The target is a GIY-YIG domain-containing protein from unclassified Candidatus Omnitrophota.

Target sequence: MAISYLLEIENEREKYIKIGGLGRLKFKKGTYIYVGSAKRNLIHRIKRHLRKEKKYFWHIDYFLKEKQVKIKRVWKTSEEECQVAAFLSGYAETVERFGSSDCKCRGHLFYVNSQNLSSLLKRIKADEIQI

Starting antibody Fv, each chain numbered sequentially: VH: QVQLVESGGGVVQPGRSLRLSCAASGFTFSSYDMHWVRQAPGKGLEWVAVMWIFEYVFDYVDSVKGRFTISRDNSKNTLYLQMNRLRAEDTAVYYCARIQWGKKYSSTDDDSYARDVWGQGTTVTVSS VL: DIQMTQSPSSLSASVGDRVTITCRASQGVNDFFGWYQQKPGKAPKRLIYAVDYLESGVPSRFSGSGSGTEFTLTISSVQPEDFVTYYCLQDKNSQSTFGGGTKVEIK

Here is the predicted structure of the unmutated complex.
């Protein structure tokens, strides 16, 4: 059974970033949530996301490579990845087709009003993890 | 194609029970918060209850706490409202609704991601 | 629980008038706030969500504004089909609240 995780990401300045096959997208300054899951070794997966030096494999890799883009906190939940993504799409701004090649969701990266973040995380029963 | 259809309304005496159903189709029911909203004759809209997507979180308007129970069956794509110890002031049209607030990132177009969906309503009359 | 005070409860207007309806919250709400229209005998129809975003198919004469505890729906030039009832809704926490409603009547 996979464990879902959320990356709480801060983008410190507005910038156009090339995201693989999605092309160049404009990323506003502010808070983003990325939803993923791992079948095995969640901690290894998270440590990979924290590294700047890595080969591009997922859309999130292109975003996280940017110097102004930092993972602020990491969260986990037992709720299913696509269900978490569907929920967030109803309460935040969805970056369409980002990270969703494996499912029918509109996207797995969300631009979130920071005033709403803690309540949304509570609703998905997210627990902060230390890396 | 997205649709909500309420059923189970009727005329009942005070103190009796009714169970409302809301059948959902055209979307992945288990991925959405669901609401009950009622409207008494000649009155405004009153939110009644919510069942959050993560099933053990739900809440009610104070006037129905202890009497009404919201539930969902994701395998049947159905939302329920069990109404016990009914009172005359519970007389209303009851709607189920899917209410969403999200939007497409960096778009000023139609934000169909945050689509609001309402049923046609079912009428509950509590009268002696 | 957040109380919503909607004003006025009714108003009279002529076709072409600018109409303004206000909702005031008992405490700050986030941007999970919207405006609904309801025609007699019909389910409510959302016009505005997230404070100021138009629902698909809603005419541009409708606009929303506000933040915190005070929110406004504006109809810039009222049309014959707009003489119906309007409600605000807040959905910040687990309990949602509609405003009391505003009936817009033809003068």
């Amino acid at each position: 059974m996979a464990i879902s995780y959320l990356l709480e990401i801060e983008n410190e300045r507005e910038k156009y970033i090339k995201i693989g096959g999605l092309g160049r997208l404009k990323f506003k300054k502010g808070t983003y949530i990325y939803v993923g899951s791992a079948k095995r070794n969640l901690i290894h997966r998270i440590k990979r996301h924290l590294r700047k030096e890595k080969k591009y494999f997922w859309h999130i890799d292109y975003f996280l490579k940017e110097k102004q883009v930092k993972i602020k906190r990491v969260w986990k939940t037992s709720e299913e990845e696509c269900q978490v993504a569907a929920f967030l799409s109803g309460y935040a701004e969805t970056v369409e087709r980002f990270g969703s090649s494996d499912c029918k969701c509109r996207g797995h990266l969300f631009y979130v009003n920071s005033q709403n973040l803690s309540s949304l995380l509570k609703r998905i029963k997210a627990d902060e993890i230390q890396i | 194609q997205v649709q909500l259809v309420e059923s189970g309304g009727g005329v009942v005496q005070p103190g009796r029970s009714l169970r409302l159903s809301c059948a959902a189709s055209g979307f992945t029911f288990s991925s959405y918060d669901m609401h009950w909203v009622r409207q008494a004759p000649g009155k405004g809209l009153e939110w009644v209850a919510v069942m959050w997507i993560f099933e053990y979180v739900f809440d009610y308007v104070d006037s129905v706490k202890g009497r009404f129970t919201i539930s969902r069956d994701n395998s049947k794509n159905t939302l329920y409202l069990q109404m016990n110890r009914l009172r005359a002031e519970d007389t209303a049209v009851y709607y189920c609704a899917r209410i969403q607030w999200g939007k497409k990132y960096s778009s000023t177009d139609d934000d169909s991601y945050a689509r609001d969906v309402w049923g046609q309503g079912t009428t509950v009359t509590v009268s002696s | 629980d957040i109380q919503m005070t909607q004003s006025p409860s009714s108003l009279s207007a002529s076709v072409g008038d600018r109409v303004t309806i206000t909702c005031r919250a008992s405490q700050g709400v986030n941007d999970f706030f919207g405006w609904y229209q309801q025609k007699p005998g019909k389910a409510p129809k959302r016009l505005i969500y997230a404070v100021d975003y138009l629902e698909s198919g809603v005419p541009s004469r409708f606009s929303g504004s506000g933040s915190g505890t005070e929110f406004t729906l504006t109809i810039s030039s009222v049309q014959p089909e707009d003489f119906v009832t309007y409600y605000c809704l807040q959905d910040k926490n687990s309990q949602s609240t509609f405003g009391g409603g505003t009936k817009v009547e033809i003068k």

All structures here are computed rather than measured, so every effect on binding is a prediction.

The mutant with heavy-chain lysine 104 changed to aspartate is predicted to associate with the target far less readily than the parent sequence. The lysine, in CDR-H3, rests against target Glu96, and a negative charge in its place may be repelled. The mutant has no reliably modelled binding mode in which to check this.

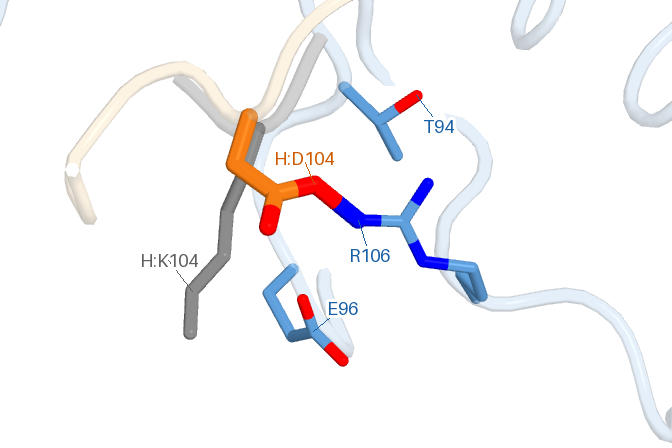
Heavy-chain lysine 104 to aspartate near target Thr94, Glu96 and Arg106, with the old side chain gray, the new one orange and target residues blue. Only one of the repeated predictions is pictured each time, with dashes for its possible hydrogen bonds; the text goes by what most predictions agree on, which may be fewer bonds.

Mutating heavy-chain serine 31 to isoleucine, isoleucine 53 to serine and phenylalanine 54 to tryptophan yields a much looser predicted binder. In the parent, Ser31 grazes the target, while Ile53 and Phe54 of CDR-H2 cover target Gln83 and Phe87. Shrinking one side chain and enlarging its neighbor could spoil that fit, but the mutant cannot be placed with confidence, and no single mutation can be blamed.

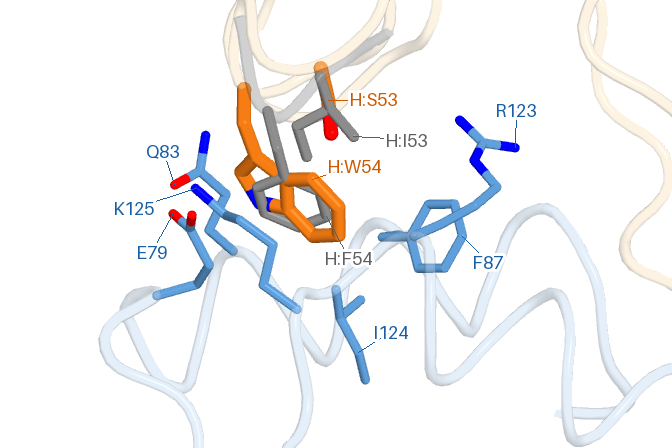
Heavy-chain isoleucine 53 to serine and phenylalanine 54 to tryptophan, laid onto the parent's pose near target Gln83, Phe87 and Arg123.

Changing heavy-chain isoleucine 53 to leucine, serine 106 to arginine and serine 112 to alanine reduces predicted affinity. Leu53 keeps the isoleucine's contacts and adds target Ala86, while Ala112 hardly reaches the target. The new arginine lies against target Lys28 and close to Lys26, so repulsion between positive charges is a plausible cost.

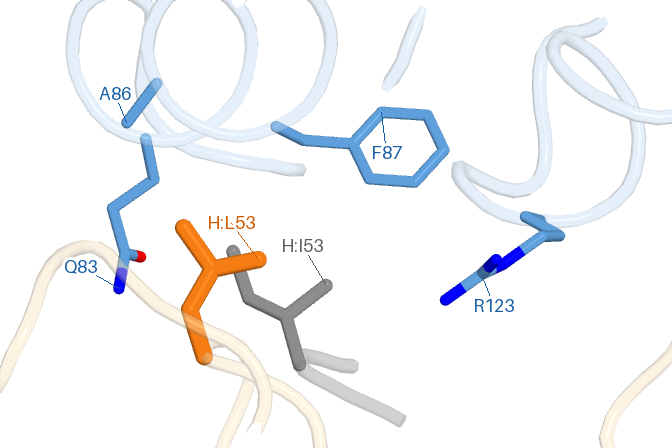
Heavy-chain isoleucine 53 to leucine beside target Gln83, Ala86 and Phe87.

A mutant combining heavy-chain serine 31 to threonine, aspartate 33 to serine and serine 106 to asparagine is expected to associate more readily than the parent. Thr31, with its extra methyl group, packs against target Ala86, and the neutral Asn106 hydrogen-bonds to the backbone of target Lys26. Ser33 gives up the aspartate's salt bridge to target Arg123 and hydrogen bond to Tyr91, while heavy-chain Asp111 gains a salt bridge to target Arg106. The credit cannot be divided among the three mutations, and all pass into the new parent sequence.

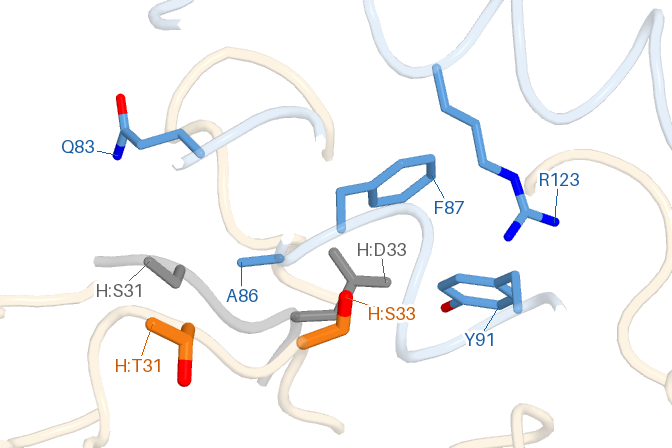
Heavy-chain serine 31 to threonine and aspartate 33 to serine, with target Ala86, Tyr91 and Arg123.

Heavy-chain phenylalanine 54 to tyrosine gives a looser binder in the model. The phenylalanine touches target Glu79, Gln83, Phe87 and Ile124, whereas the tyrosine retains only Glu79. The added hydroxyl seems poorly suited to this partly hydrophobic patch.

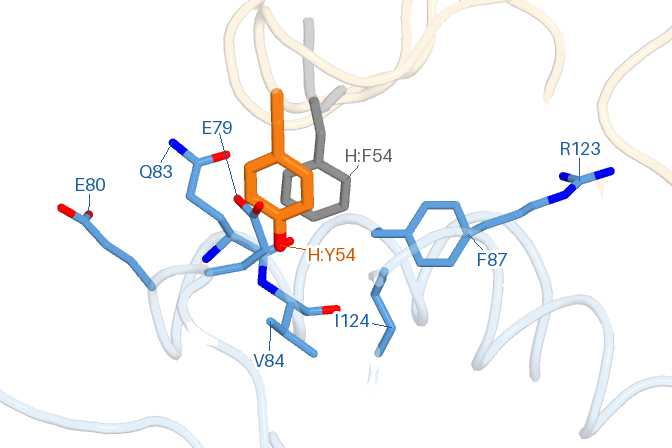
Heavy-chain phenylalanine 54 to tyrosine among target Glu79, Gln83, Phe87 and Ile124.

Mutation of heavy-chain aspartate 111 to serine lowers computed affinity. The salt bridge to target Arg106 disappears, and the short, uncharged serine finds no lasting partner. Nearby heavy-chain Tyr113 also loses its contacts with target Ala86 and Ser89, though it gains a hydrogen bond to Glu96. The charge pair therefore appears to help hold this part of CDR-H3.

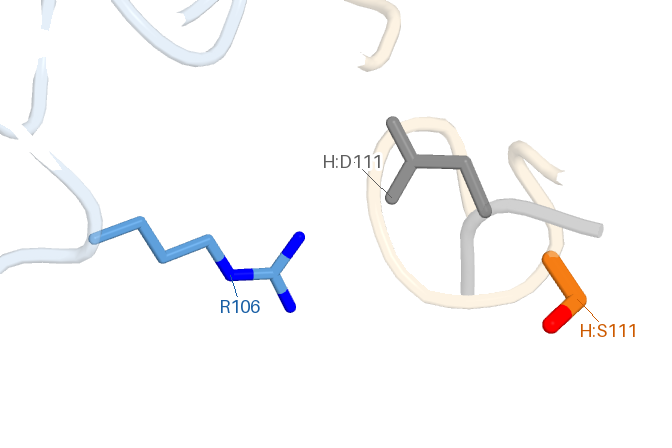
Heavy-chain aspartate 111 to serine beside target Arg106.

The heavy-chain tyrosine 105 to aspartate mutant is predicted to associate far less readily than the parent. The tyrosine nestles among target Lys28, Tyr32, Glu93, Val95 and Tyr111, and hydrogen-bonds to Tyr32 and the backbones of Lys26, Lys28 and Thr94. Aspartate keeps none of this and brings its charge near target Glu96. Heavy-chain Lys103 also loses its hold on target Ala92 and Glu93, suggesting that the ring anchors the surrounding loop.

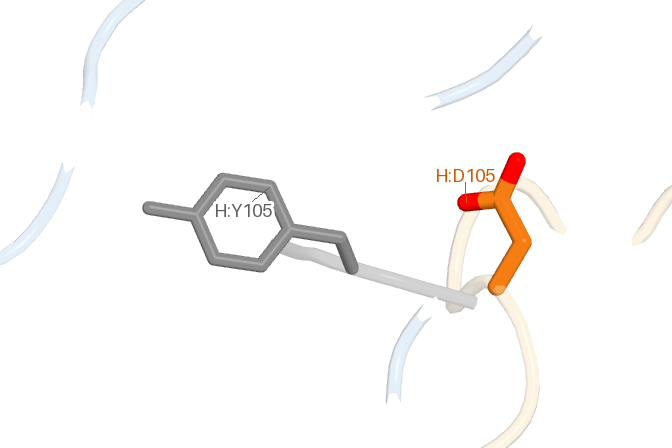
Heavy-chain tyrosine 105 to aspartate, with the old binder laid onto the new pose and no target residue close enough to draw.

Heavy-chain glutamine 100 to proline produces a much looser predicted binder. The glutamine only brushes target Gly90, and no dependable complex emerges for the mutant. Proline restricts the backbone and may distort the next two residues, Trp101 and Gly102, which both form main-chain hydrogen bonds with target Gly90.

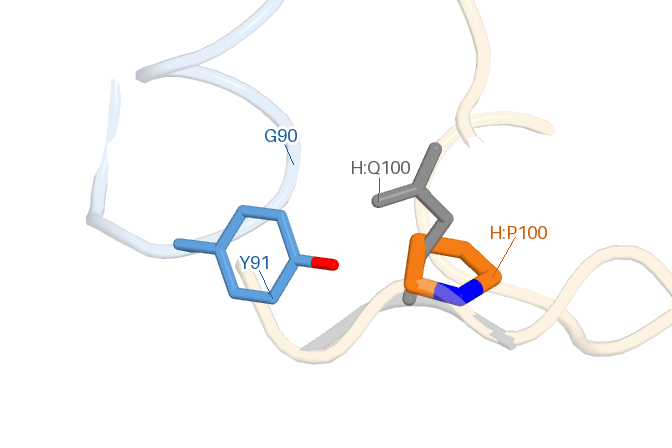
Heavy-chain glutamine 100 to proline near target Gly90 and Tyr91.

Replacing heavy-chain tyrosine 105 with histidine reduces modelled affinity. Histidine packs against the same target residues and hydrogen-bonds to Tyr32 and Glu93, but no longer bonds to the backbones of Lys26 and Lys28. Its smaller, more polar ring probably fills this pocket less well.

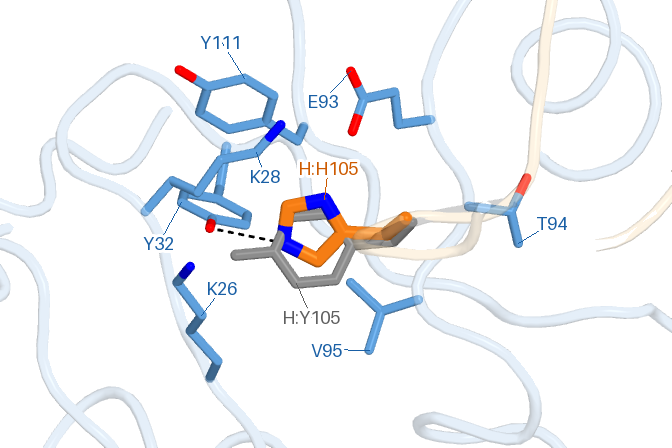
Heavy-chain tyrosine 105 to histidine among target Lys28, Tyr32, Glu93, Val95 and Tyr111.

With heavy-chain glutamine 100 to asparagine, heavy-chain asparagine 106 to glutamate and light-chain aspartate 31 to leucine, the mutant is expected to associate far less readily than the parent. Asn100 packs against target Gly90, and Glu106 trades a backbone hydrogen bond for salt bridges to target Lys26 and Lys28. Light-chain Leu31 touches target Asn113 but cannot make the aspartate's hydrogen bonds to Asn113 and Asn116. That loss may outweigh the new charge pairs, although the mutations are not tested separately.

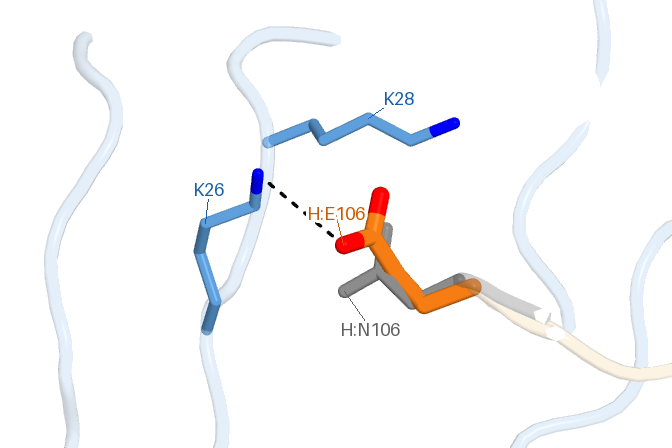
Heavy-chain asparagine 106 to glutamate beside target Lys26 and Lys28.

Heavy-chain alanine 114 to tyrosine yields a tighter predicted binder. The alanine has no lasting contact with the target, while the longer tyrosine hydrogen-bonds to target Thr94 and Glu96. These bonds apparently outweigh two that are lost, from heavy-chain Tyr113 to the backbone of target Ala86 and from light-chain Asn30 to target Asn116. This mutant becomes the parent sequence.

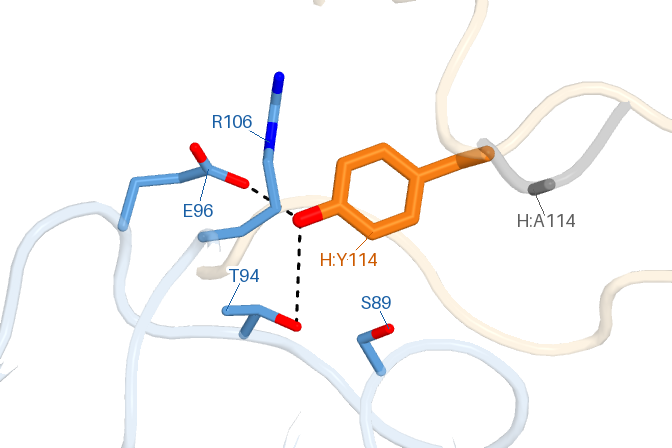
Heavy-chain alanine 114 to tyrosine near target Thr94, Glu96 and Arg106.

Together, heavy-chain isoleucine 53 to proline, light-chain tyrosine 53 to asparagine and light-chain asparagine 93 to serine are roughly neutral for predicted affinity. The proline stays against target Phe87 and exchanges its other packing for a backbone hydrogen bond to Gln83. In the light chain, Asn53 drops a marginal contact with target Glu93, and position 93 loses a backbone hydrogen bond to target Arg123, which Ser94 now touches instead. These changes may be minor or may cancel, and the parent is retained.

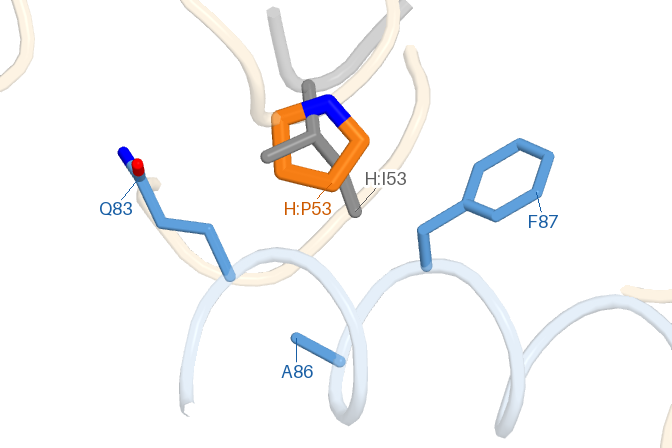
Heavy-chain isoleucine 53 to proline beside target Gln83, Ala86 and Phe87.

The mutant carrying heavy-chain tryptophan 52 to tyrosine, valine 57 to threonine and tyrosine 105 to phenylalanine is predicted to associate about as readily as the parent. Tyr52 preserves the packing on target Phe87 and Arg123 and adds a hydrogen bond to the latter, while Thr57 makes a new one to target Lys125. Phe105 stays in its pocket without the hydroxyl's hydrogen bonds, and heavy-chain Tyr56 lets go of target Glu79. The mutations are not carried forward.

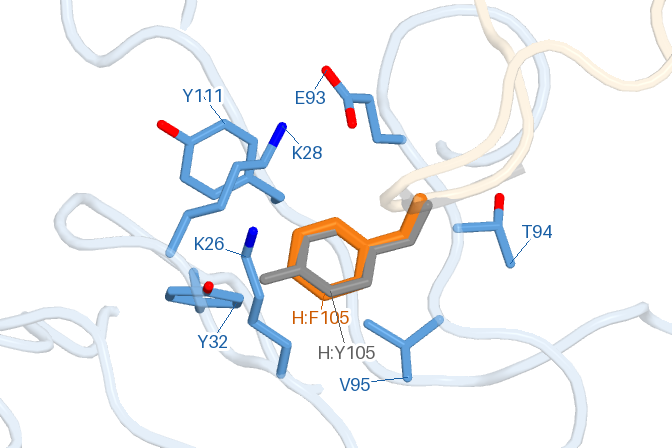
Heavy-chain tyrosine 105 to phenylalanine in the triple mutant, with target Lys28, Tyr32, Val95 and Tyr111.

On its own, heavy-chain tyrosine 105 to phenylalanine gives a binder computed to be about equivalent to the parent, which is again retained. The ring keeps the tyrosine's packing and main-chain bond to target Thr94, and also touches target Phe27. The hydrogen bonds to target Lys26, Lys28 and Tyr32 thus appear dispensable. Set beside the aspartate and histidine mutants, this suggests that the pocket chiefly rewards a large, hydrophobic ring.

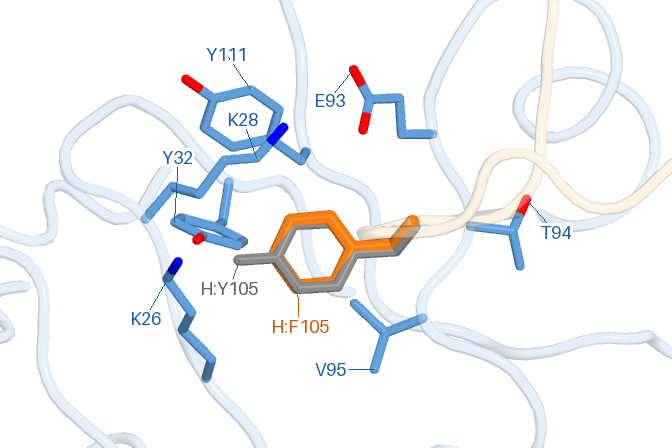
Heavy-chain tyrosine 105 to phenylalanine alone, with target Lys26, Lys28, Tyr32, Val95 and Tyr111.

The heavy-chain glycine 102 to asparagine mutation sharply reduces predicted affinity. Asparagine keeps the main-chain bond to target Gly90 and adds contacts from Ser89 through Ala92. However, heavy-chain Lys103 loses its backbone hydrogen bonds to target Ala92 and Thr94 and its salt bridge to Glu93. A side chain at position 102 probably pries the two backbones apart.

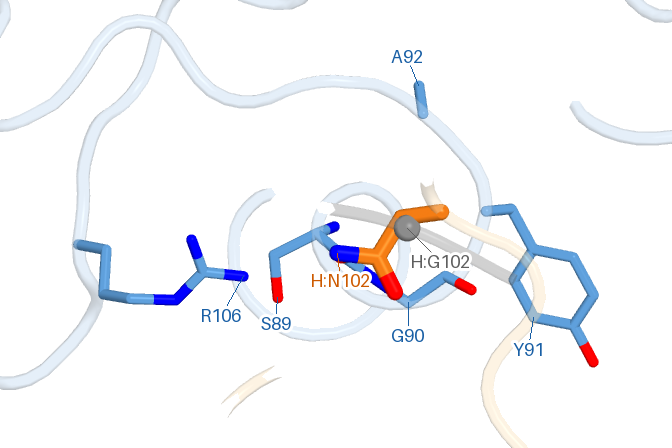
Heavy-chain glycine 102 to asparagine beside target Ser89, Gly90, Tyr91 and Ala92.

The best design overall carries heavy-chain serine 31 to threonine, aspartate 33 to serine, serine 106 to asparagine and alanine 114 to tyrosine. Its interface is modelled with confidence, and it is predicted to bind far better than the starting antibody.

Final sequence: VH: QVQLVESGGGVVQPGRSLRLSCAASGFTFSTYSMHWVRQAPGKGLEWVAVMWIFEYVFDYVDSVKGRFTISRDNSKNTLYLQMNRLRAEDTAVYYCARIQWGKKYNSTDDDSYYRDVWGQGTTVTVSS VL: DIQMTQSPSSLSASVGDRVTITCRASQGVNDFFGWYQQKPGKAPKRLIYAVDYLESGVPSRFSGSGSGTEFTLTISSVQPEDFVTYYCLQDKNSQSTFGGGTKVEIK

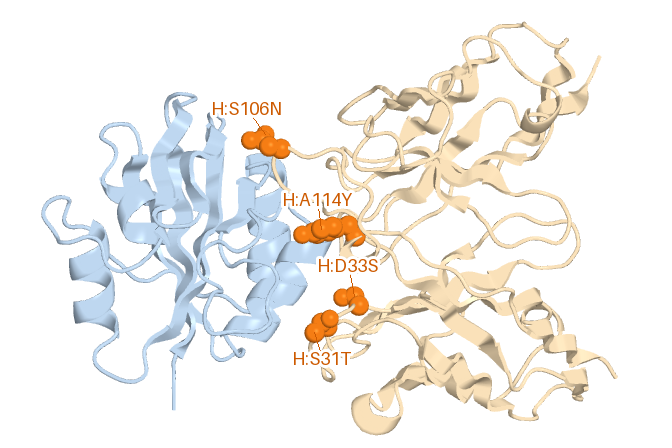
The final complex, with the target pale blue, the binder pale orange and the side chains that differ from the start as orange spheres.

For this target, the predictions favor a CDR-H3 whose backbone pairs with target Gly90, Ala92 and Thr94, with glycine at heavy-chain position 102 and tyrosine or phenylalanine at 105. Around that core, they favor heavy-chain Lys104 by target Glu96, Asp111 opposite target Arg106, and Tyr114 reaching target Thr94 and Glu96. Heavy-chain Phe54 and a nonpolar residue at 53 suit the helix bearing target Phe87. Heavy-chain Thr31, Ser33 and Asn106 are supported only as a set.

The predictions disfavor heavy-chain proline at 100, asparagine at 102, aspartate at 104 or 105, histidine at 105, serine at 111 and tyrosine at 54. Less certainly, they argue against a positive charge near target Lys26 and against losing the hydrogen bonds from light-chain Asp31 to target Asn113 and Asn116. Added contacts appear to help only when the backbone pairing and the aromatic anchor stay in place.